The target is a DUF4160 domain-containing protein from Cyanophyceae, a member of a family whose function is not established; the sequence here may be only one domain of it. The binder is an antibody Fv. It sits against one face of a helix, an adjoining strand and the loop that leads into that strand. All structures here are computed models, and whether a mutation helps, hurts or leaves binding alone is likewise a computed judgement, not a measurement; whether any of these designs really binds is unknown.

Target sequence: MPTILYIRGWRLFFYSNEGTEPIHIHAQKAEKDCKYWLNVASYEIQEAYSYNMSGKDTREVRKIILQNFDDIVEEWERVFGGQ

Starting design, heavy chain (HC) then light chain (LC): VH: QVQLVQSGAEVKKPGSSVKVSCKASGGTFDGYIVGWVRQAPGQGLEWVGSVLPDLDMTNYARKFQGRVTITADKSSNIAYMELTSLRFEDTAVYYCARSAARIFSPPPPPSLSDMDVWGQGTTVTVSS VL: QSALTQPPSASGSPGQSVTISCTGTYNKFGFKRNVSWYQQHAGKVPKLMIFENSKRPSGVPDRFSGSKSGNTASLTVSGLQAEDEADYYCSSLSGSPLNKVFGGGTKLTVL

Structure prediction before any mutation:
């Protein structure tokens, strides 16, 4: 599981077996866990699921993903783009 | 239905600051991106910066970093752009604009890239 | 880092078609982002004419059309009318949904 970013206690990463799915990102902090789909053309994200996430946690993670959107896309393409 | 109404024209001296307001009437900034775009006389459109109030998230164009502050107050539906250390080349019309779609709406919005509602513009003149 | 290049001017006669190009020089992802087009008459606020590369907002005539291929977006104005004389700007996002880029603008003259 390559870690893409570690910001304010959030670990952003991909699972190695999910490269055939649409582009997305996982985020974890302690027992908190979520997954977001990325729409590259529109710079939009959509929650796939969340676990143990408060409203504050959700806002923080969404901000981190949006601020690092292009880096996440770049890393996805680096890791899975040869498949 | 939504209208963006900006504060009136300003005449400022070099080295001073200006703060332009933008109020949403008949609508809201809640869930939307608010952008600021300027246009110097005879020149093209230039992005200054944007804010997403829901996430307290801002981005500024590189040339304005350190001199611009963009904020929004969701409760009053007023956004602000403050530009400090004014120069003669900051003379321009400053527009606020709101994104066409709400972020995180169920179902997900189709696009946030487009500004379809614009304020009337605020002329800022920097002269000695 | 990102730039959108437009020709500074374009012209056509009434009834003809004109195409304005917008070429992107983005990061290594190329020009994958949606492009929008704005029309601005002298002394007026900009008006959104095309979004998501080719879609028209309500109230925009279908003689305005957009397309994108590779690193180039195009705005085509068919059946030119005198009122189409304006400045046209392409725009896109780069890096985040809050980082907007405008092209330098194209002055369209109706001859």
């Amino acid at each position: 599981m390559p870690t893409i970013l570690y910001i304010r206690g959030w670990r952003l990463f991909f699972y190695s077996n999910e490269g055939t799915e649409p582009i997305h990102i996982h985020a974890q902090k302690a027992e908190k866990d979520c997954k977001y789909w990325l729409n590259v053309a529109s710079y939009e994200i959509q929650e796939a699921y969340s676990y143990n996430m408060s409203g504050k946690d959700t806002r923080e993670v969404r901000k981190i993903i949006l601020q690092n959107f292009d880096d996440i896309v770049e890393e996805w393409e680096r890791v899975f783009g040869g498949q | 239905q939504v209208q963006l109404v900006q504060s009136g024209a300003e005449v400022k001296k070099p080295g001073s600051s200006v703060k332009v307001s933008c109020k949403a009437s008949g609508g809201t900034f809640d869930g939307y991106i608010v952008g600021w775009v300027r246009q110097a006389p005879g020149q093209g459109l230039e992005w200054v910066g944007s804010v997403l109030p829901d996430l307290d998230m801002t981005n500024y164009a590189r040339k304005f970093q350190g001199r611009v502050t963009i904020t929004a107050d969701k409760s009053s539906n007023i956004a602000y752009m403050e530009l400090t250390s004014l120069r003669f080349e900051d003379t321009a019309v400053y527009y606020c604009a709101r994104s066409a779609a709400r972020i995180f709406s169920p179902p997900p919005p189709p696009s946030l890239s487009d500004m379809d509602v614009w304020g009337q513009g605020t002329t800022v003149t920097v002269s000695s | 880092q990102s730039a959108l290049t437009q020709p500074p001017s374009a012209s056509g006669s009434p009834g003809q078609s004109v195409t304005i190009s917008c070429t992107g020089t983005y990061n290594k992802f190329g020009f994958k982002r949606n492009v929008s087009w704005y029309q601005q008459h002298a002394g007026k606020v900009p008006k959104l004419m095309i979004f998501e590369n080719s879609k028209r907002p309500s109230g925009v005539p279908d003689r305005f059309s957009g397309s994108k291929s590779g690193n180039t977006a195009s705005l085509t104005v068919s059946g030119l009318q005198a009122e189409d004389e304006a400045d046209y700007y392409c725009s896109s996002l780069s890096g985040s949904p809050l980082n907007k880029v405008f092209g330098g603008g194209t002055k369209l003259t109706v001859l």

Numbering is sequential along each chain. On the target, the helix offers Arg59, Arg62, Lys63, Leu66, Gln67, Asp70 and Glu74, the strand offers Tyr43 to Gln46, and the loop offers Val40 to Ser42. The site is therefore mixed: basic at one end of the helix, acidic at the other, with nonpolar surface at Leu66 and an aromatic ring at Tyr43.

In the starting model, HC Leu55 and HC Met57 in CDR-H2 cover the basic end, and the backbone of HC Asp56 hydrogen-bonds to target Lys63. CDR-H3 reaches the strand. In CDR-L1, LC Lys28 forms a salt bridge with target Glu74 and LC Arg33 forms one with target Asp70, while LC Asn34 pairs backbone to backbone with target Ala41. In CDR-L3, LC Leu93, LC Gly95 and LC Pro97 gather around target Tyr43.

The first variant carries LC p.Gly95Glu + LC p.Pro97Gln, both in CDR-L3. When the pair is applied, predicted contact with the target should weaken greatly. Gly95 gives a backbone hydrogen bond to target Tyr43, and Pro97 lies against target Tyr43 and Leu66. The variant's model settles on no reliable placement, so its new contacts cannot be read. Exchanging nonpolar Pro97 for a polar amide may contribute, but the pair does not separate the two effects. The starting design remains the working design.

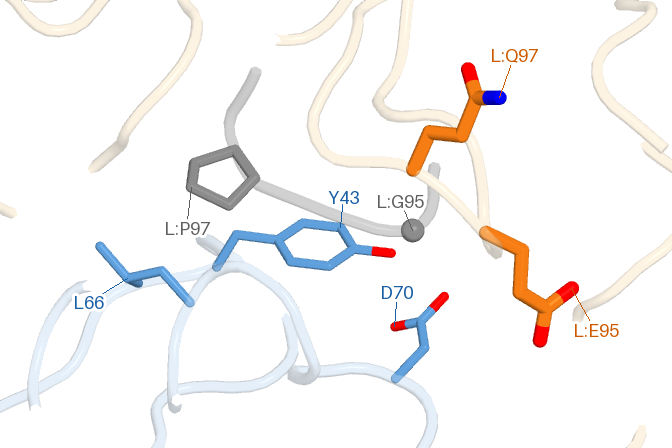
Close-up of LC p.Gly95Glu + LC p.Pro97Gln, laid onto the earlier design's pose, with old side chains gray, new ones orange and target Tyr43, Leu66 and Asp70 blue. Dashes in these pictures mark polar contacts in a single prediction; the text goes by what most predictions agree on, which may be fewer bonds.

The next variant is LC p.Ser94Glu, also in CDR-L3. With it, the hold of the binder on the target is predicted to tighten. Ser94 only grazes target Tyr43, and Glu94 does no more, so the contacts do not explain the gain. Glu94 is carried forward into the working design.

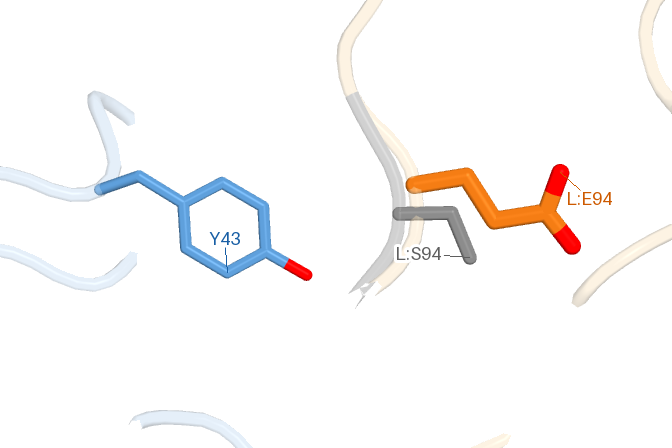
Close-up of LC p.Ser94Glu near target Tyr43.

LC p.Pro97Ile changes the CDR-L3 residue that lies over target Tyr43 and Leu66. With it in place, the target is expected to be engaged far better than by the working design. Ile97 keeps its contact with Tyr43 and exchanges Leu66 for target Glu44. A likely reason is that the larger nonpolar side chain suits the surface around the Tyr43 ring. Ile97 joins Glu94 in the working design.

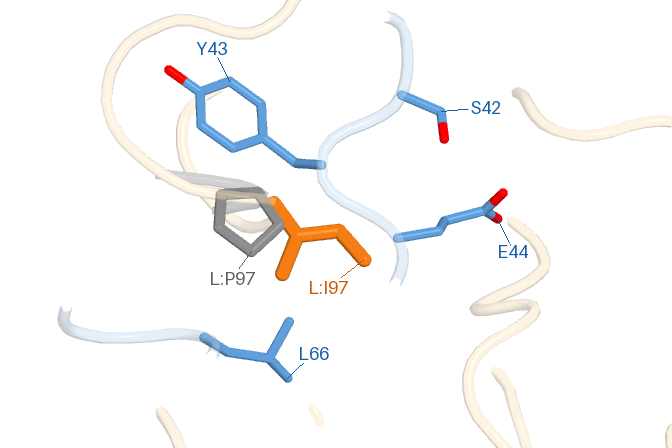
Close-up of LC p.Pro97Ile with target Ser42, Tyr43, Glu44 and Leu66.

LC p.Ile97Gln tests a polar side chain of broadly similar size at that position. Status of the mutation: predicted affinity greatly diminished versus the working design. Gln97 still touches target Tyr43 and adds a side-chain hydrogen bond to its backbone, but the contact with Glu44 goes. HC Phe104 gains target Leu66 and LC Leu93 gains target Ser42. The added contacts do not compensate, perhaps because a polar amide pays more to give up water here. Ile97 stays.

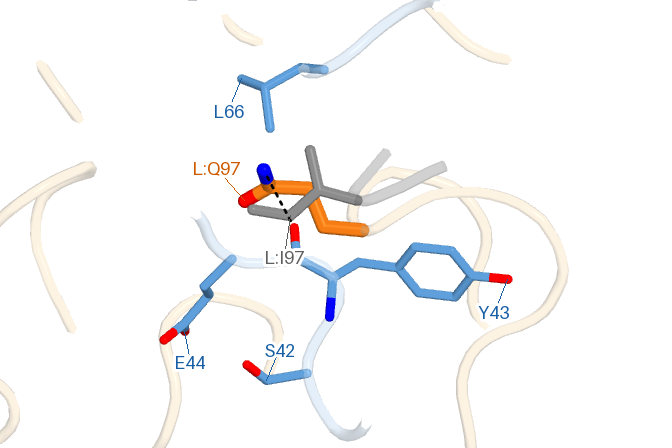
Close-up of LC p.Ile97Gln with target Ser42, Tyr43, Glu44 and Leu66.

HC p.Ala100Lys + HC p.Leu112Ile places two mutations in CDR-H3. Applied to this binder, the pair is predicted to be beneficial for binding the target. Leu112 touches target Glu44 in the starting model, but in the current one neither position has a lasting contact, before or after the change. The contacts therefore explain nothing, and the benefit cannot be assigned to either mutation. Both are carried forward.

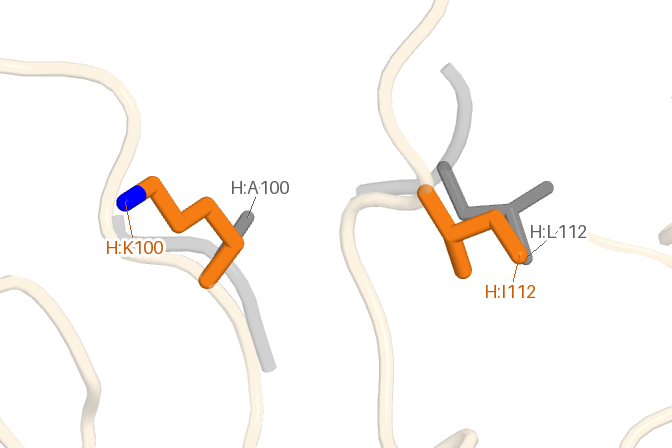
Close-up of HC p.Ala100Lys + HC p.Leu112Ile, with no target residue close enough to be drawn.

LC p.Glu94Ser restores the original serine, now beside Ile97 and the two CDR-H3 changes. When it is applied, predicted contact with the target should persist about unchanged. In the working design Glu94 lies near target Asp70, another negative charge; Ser94 removes that proximity and just reaches target Tyr43. Relieving the repulsion brings no visible gain, and the earlier advantage of Glu94 does not reappear in this context. The working design keeps Glu94.

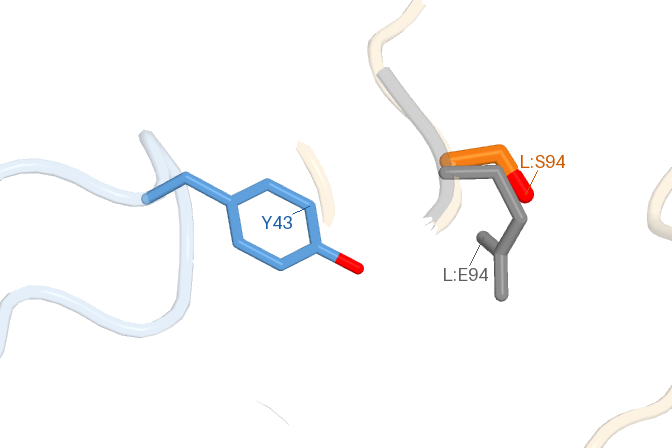
Close-up of LC p.Glu94Ser near target Tyr43.

HC p.Phe104Trp + LC p.Gly95Ala combines a larger aromatic in CDR-H3 with one extra methyl in CDR-L3. With the pair, the hold of the binder on the target is predicted to loosen. Phe104 merely brushes target Arg62, whereas Trp104 lies against target Glu44 and pairs backbone to backbone with target Glu47. Ala95 keeps the backbone bond to Tyr43. Meanwhile HC Ile103 loses its contact with Glu44, so the bulky Trp may be displacing its neighbor, though the pair leaves the cause open. Neither mutation is kept.

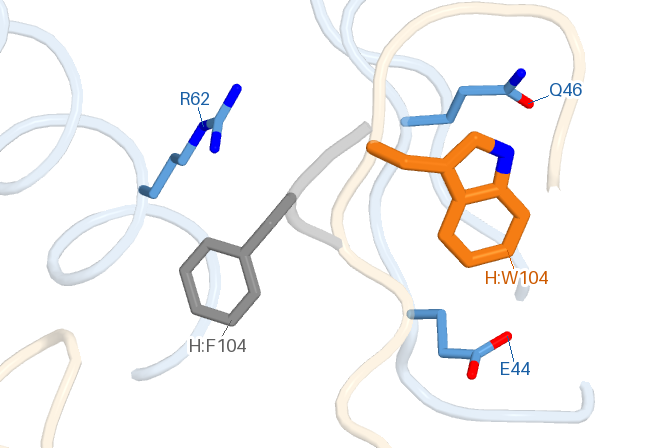
Close-up of HC p.Phe104Trp with target Glu44, Gln46 and Arg62.

LC p.Leu93Met exchanges one nonpolar CDR-L3 side chain for another. With it in place, the target is expected to be engaged about as well as by the working design. Leu93 rests on target Tyr43; Met93 does the same and also reaches target Ser42. The likeness in size and polarity fits the small effect. Leu93 stays.

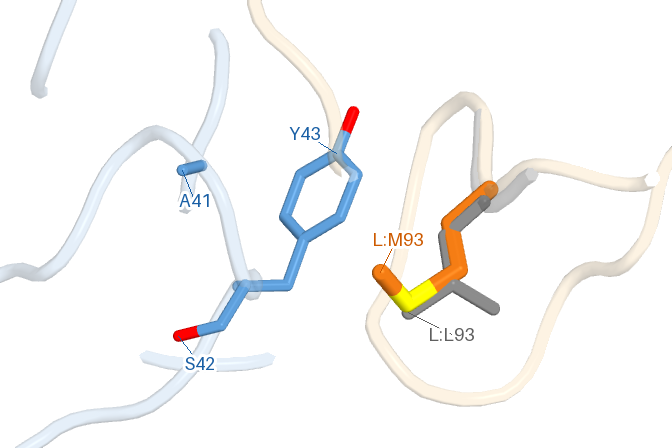
Close-up of LC p.Leu93Met with target Ala41, Ser42 and Tyr43.

LC p.Lys32Gln removes a positive charge from CDR-L1. Status of the mutation: predicted affinity roughly retained from the working design. Both Lys32 and Gln32 lie against target Val40, a nonpolar partner that offers the charge nothing to pair with, which may be why its loss costs little. Lys32 stays.

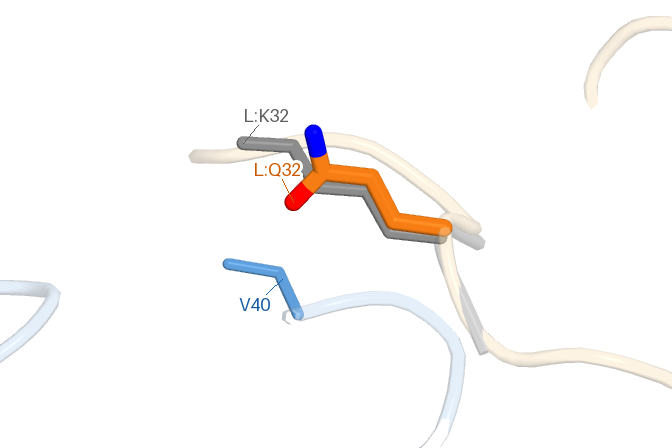
Close-up of LC p.Lys32Gln with target Val40.

LC p.Asn34Leu + LC p.Ser96Phe enlarges the nonpolar surface in CDR-L1 and CDR-L3. Applied to this binder, the pair is predicted to be strongly detrimental to binding the target. Leu34 keeps the backbone pairing with target Ala41 and adds Ser42, while Phe96 turns a glancing touch into contact with target Leu66 and Gln67. In exchange, LC Lys32 loses Val40, and LC Arg33 loses its side-chain hydrogen bond to Val40's backbone. The added bulk may disturb these neighbors, but which mutation is responsible is unresolved. The working design is unchanged.

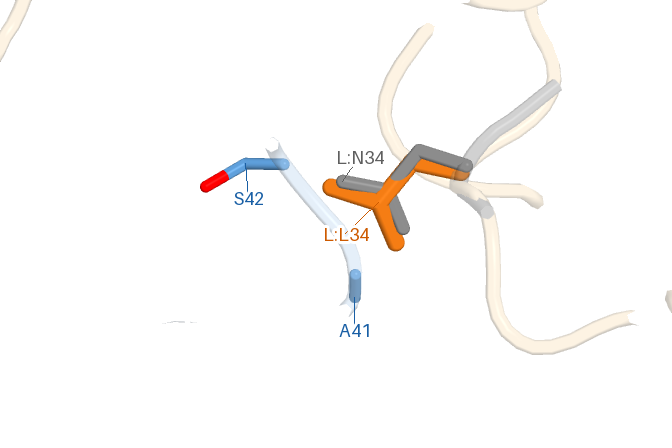
Close-up of LC p.Asn34Leu with target Ala41 and Ser42.

HC p.Leu52Asp + LC p.Gly95Lys puts a negative charge in CDR-H2 and a positive one in CDR-L3. When the pair is applied, predicted contact with the target should weaken greatly. Position 52 has no lasting target contact in either form, and Lys95 preserves the backbone bond to Tyr43. The losses fall elsewhere: HC Leu55 leaves target Arg62, and HC Ile103 leaves target Glu44. A charge replacing nonpolar Leu52 may unsettle CDR-H2, but the pair does not isolate it. Both mutations are dropped.

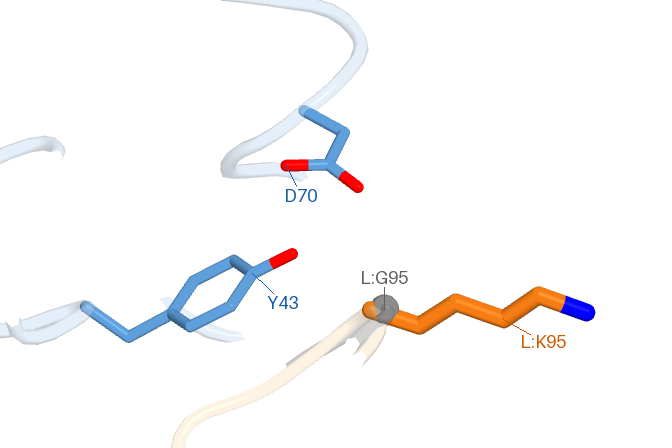
Close-up of LC p.Gly95Lys with target Tyr43 and Asp70.

LC p.Asn34Asp + LC p.Pro57Ala alters CDR-L1 and CDR-L2. With the pair, the hold of the binder on the target is predicted to be about unchanged. Asp34 keeps both the backbone pairing and the contact with target Ala41, and position 57 lies away from the target in either form. Preserved contacts fit the preserved prediction. Asn34 and Pro57 stay.

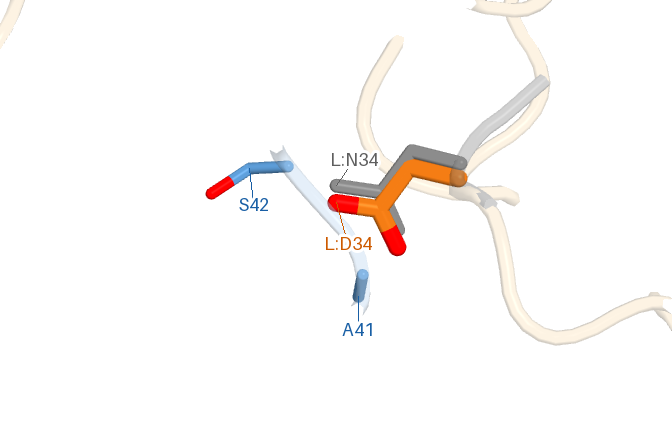
Close-up of LC p.Asn34Asp with target Ala41 and Ser42.

HC p.Pro106Ser changes a CDR-H3 residue at the edge of target Gln46. With it in place, the target is expected to be engaged about as well as by the working design. Ser106 gains a side-chain hydrogen bond to the backbone of target Glu47, and HC Pro108 gains contact with Gln46. The contacts do not show why these additions bring no clear benefit. Pro106 stays.

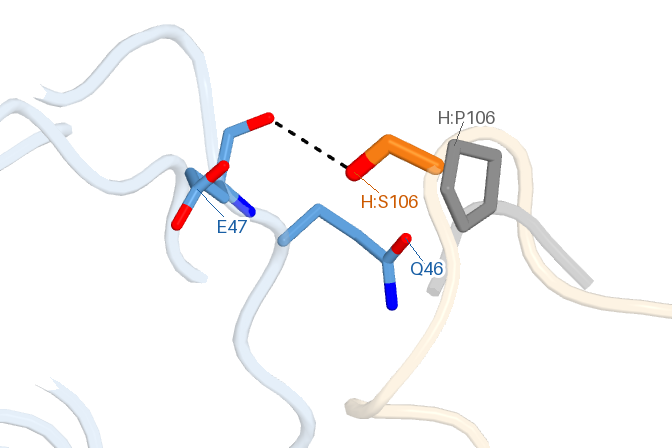
Close-up of HC p.Pro106Ser with target Gln46 and Glu47.

LC p.Asn34Ser + LC p.Ile97Pro shortens a CDR-L1 side chain and returns position 97 to its original proline. Status of the pair: predicted affinity greatly diminished versus the working design. Ser34 keeps the backbone pairing with target Ala41 and adds a side-chain hydrogen bond to its backbone. Pro97 regains target Leu66 but gives up Glu44, and HC Ile103 makes the same exchange. The loss is consistent with the earlier gain from Pro97 to Ile97; any share due to Ser34 is unknown. Neither mutation is kept.

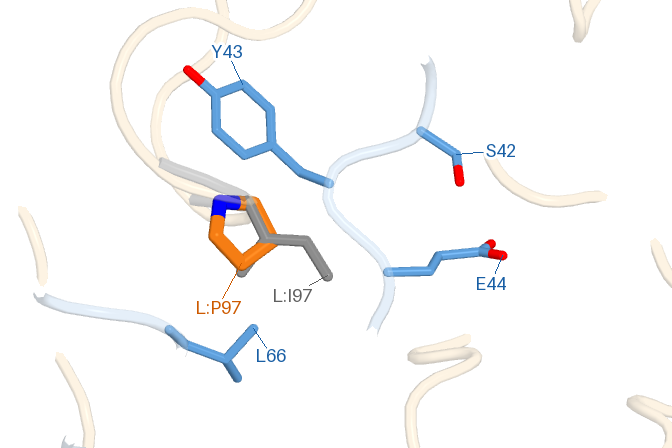
Close-up of LC p.Ile97Pro with target Ser42, Tyr43, Glu44 and Leu66.

HC p.Ser105Ala removes a hydroxyl from CDR-H3. Applied to this binder, it is predicted to be roughly neutral for binding the target. Neither Ser105 nor Ala105 has a lasting target contact, which fits the small effect. Ser105 stays.

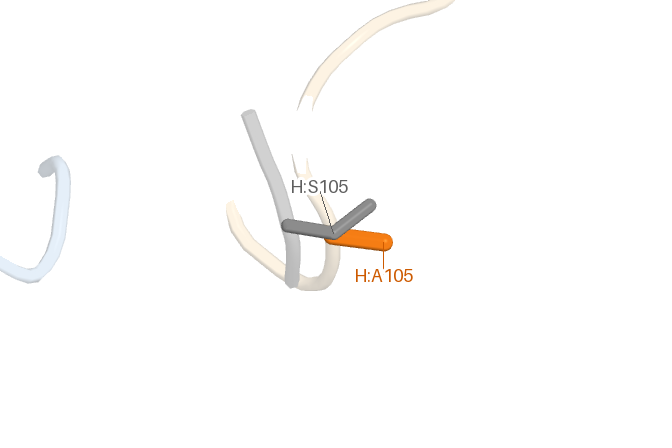
Close-up of HC p.Ser105Ala, with no target residue close enough to be drawn.

LC p.Ile97Lys puts a long, charged side chain at the position over target Tyr43. When it is applied, predicted contact with the target should weaken greatly. Lys97 still touches Tyr43 and adds a side-chain hydrogen bond to the backbone of target Ser42, and HC Phe104 gains target Arg62. However, contact with Glu44 is lost from both position 97 and HC Ile103. A charge is probably costly to bury where a nonpolar side chain sat. Ile97 stays.

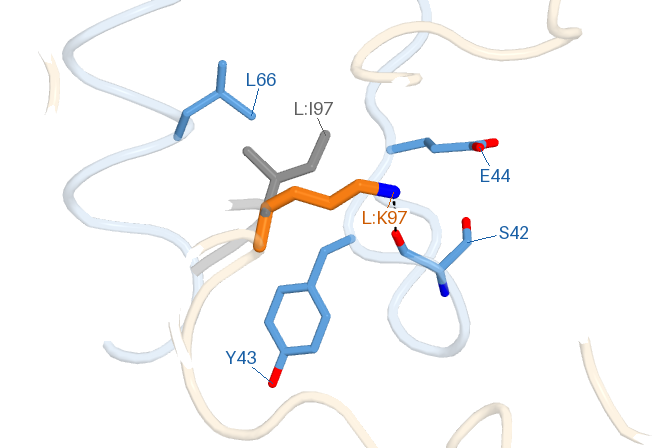
Close-up of LC p.Ile97Lys with target Ser42, Tyr43, Glu44 and Leu66.

HC p.Leu52Asn tests a polar, uncharged side chain in CDR-H2. With it, the hold of the binder on the target is predicted to loosen greatly. Neither Leu52 nor Asn52 makes a lasting target contact, yet HC Leu55 again loses target Arg62. HC Phe104 gains a backbone pairing with target Glu47, and HC Pro108 gains Gln46, without rescuing the result. Leu52 probably supports the loop through its nonpolar character. It stays.

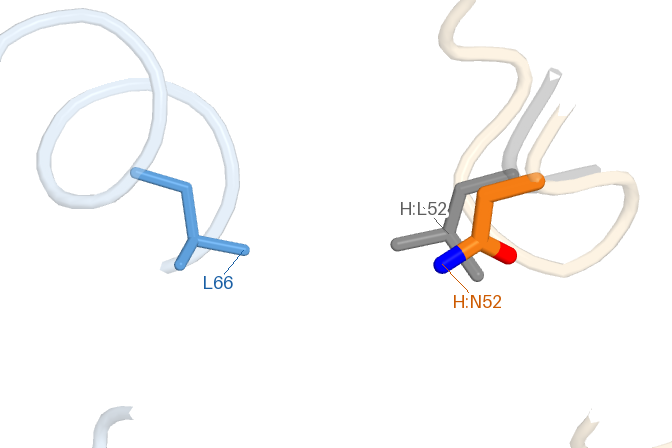
Close-up of HC p.Leu52Asn with target Leu66.

The overall best is thus the working design carrying LC Glu94, LC Ile97, HC Lys100 and HC Ile112. It is predicted to bind far better than the starting design.

Best design, heavy chain then light chain: VH: QVQLVQSGAEVKKPGSSVKVSCKASGGTFDGYIVGWVRQAPGQGLEWVGSVLPDLDMTNYARKFQGRVTITADKSSNIAYMELTSLRFEDTAVYYCARSKARIFSPPPPPSISDMDVWGQGTTVTVSS VL: QSALTQPPSASGSPGQSVTISCTGTYNKFGFKRNVSWYQQHAGKVPKLMIFENSKRPSGVPDRFSGSKSGNTASLTVSGLQAEDEADYYCSSLEGSILNKVFGGGTKLTVL

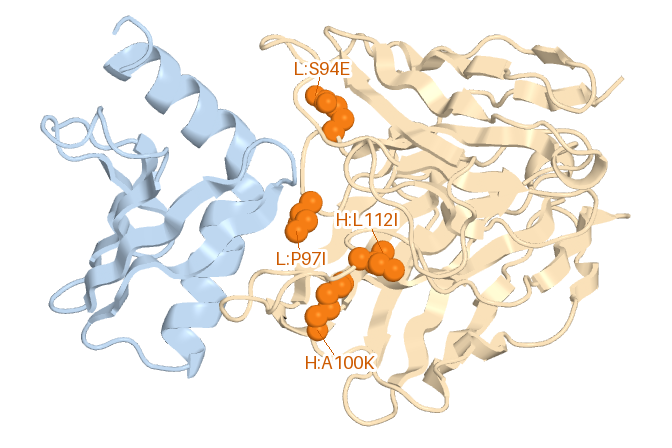
The whole final complex, with the target pale blue, the binder pale orange and the side chains that differ from the start shown as orange spheres.

For this target, the predictions most clearly favor a nonpolar, branched side chain at LC 97. Ile97 outperforms Gln and Lys in single changes; Pro is worse in the direct exchange and again when paired with Ser34. Extra hydrogen bonds do not make up for lost nonpolar character there. HC Leu52 also deserves protection despite lacking direct contact: Asn alone is strongly unfavorable, and Asp fails in a pair.

LC Gly95 is best left alone, with some doubt, since Glu, Ala and Lys each fail only alongside another mutation. Its backbone bond to target Tyr43 survives Ala and Lys, so keeping that bond is not sufficient. At LC 34, Asp is tolerated with Ala57, while the losing pairs leave Leu and Ser unresolved. LC 93 accepts Leu or Met, LC 32 accepts Lys or Gln, and HC 105 and 106 tolerate small changes. The value of Glu at LC 94 depends on context, and the HC Lys100 and Ile112 pair helps without showing which member matters.

The rest of the interface is modelled but untested by mutation. HC Leu55 and HC Met57 supply nonpolar cover at the basic end of the helix, and the backbone of HC Asp56 meets target Lys63. Positive side chains answer the acids: HC Arg102 with target Glu44, LC Lys28 with Glu74, and LC Arg33 with Asp70. These are sensible contacts to preserve. What the predictions advise against is polar or charged replacement of LC Ile97 or HC Leu52, and judging a mutation by the number of contacts it adds.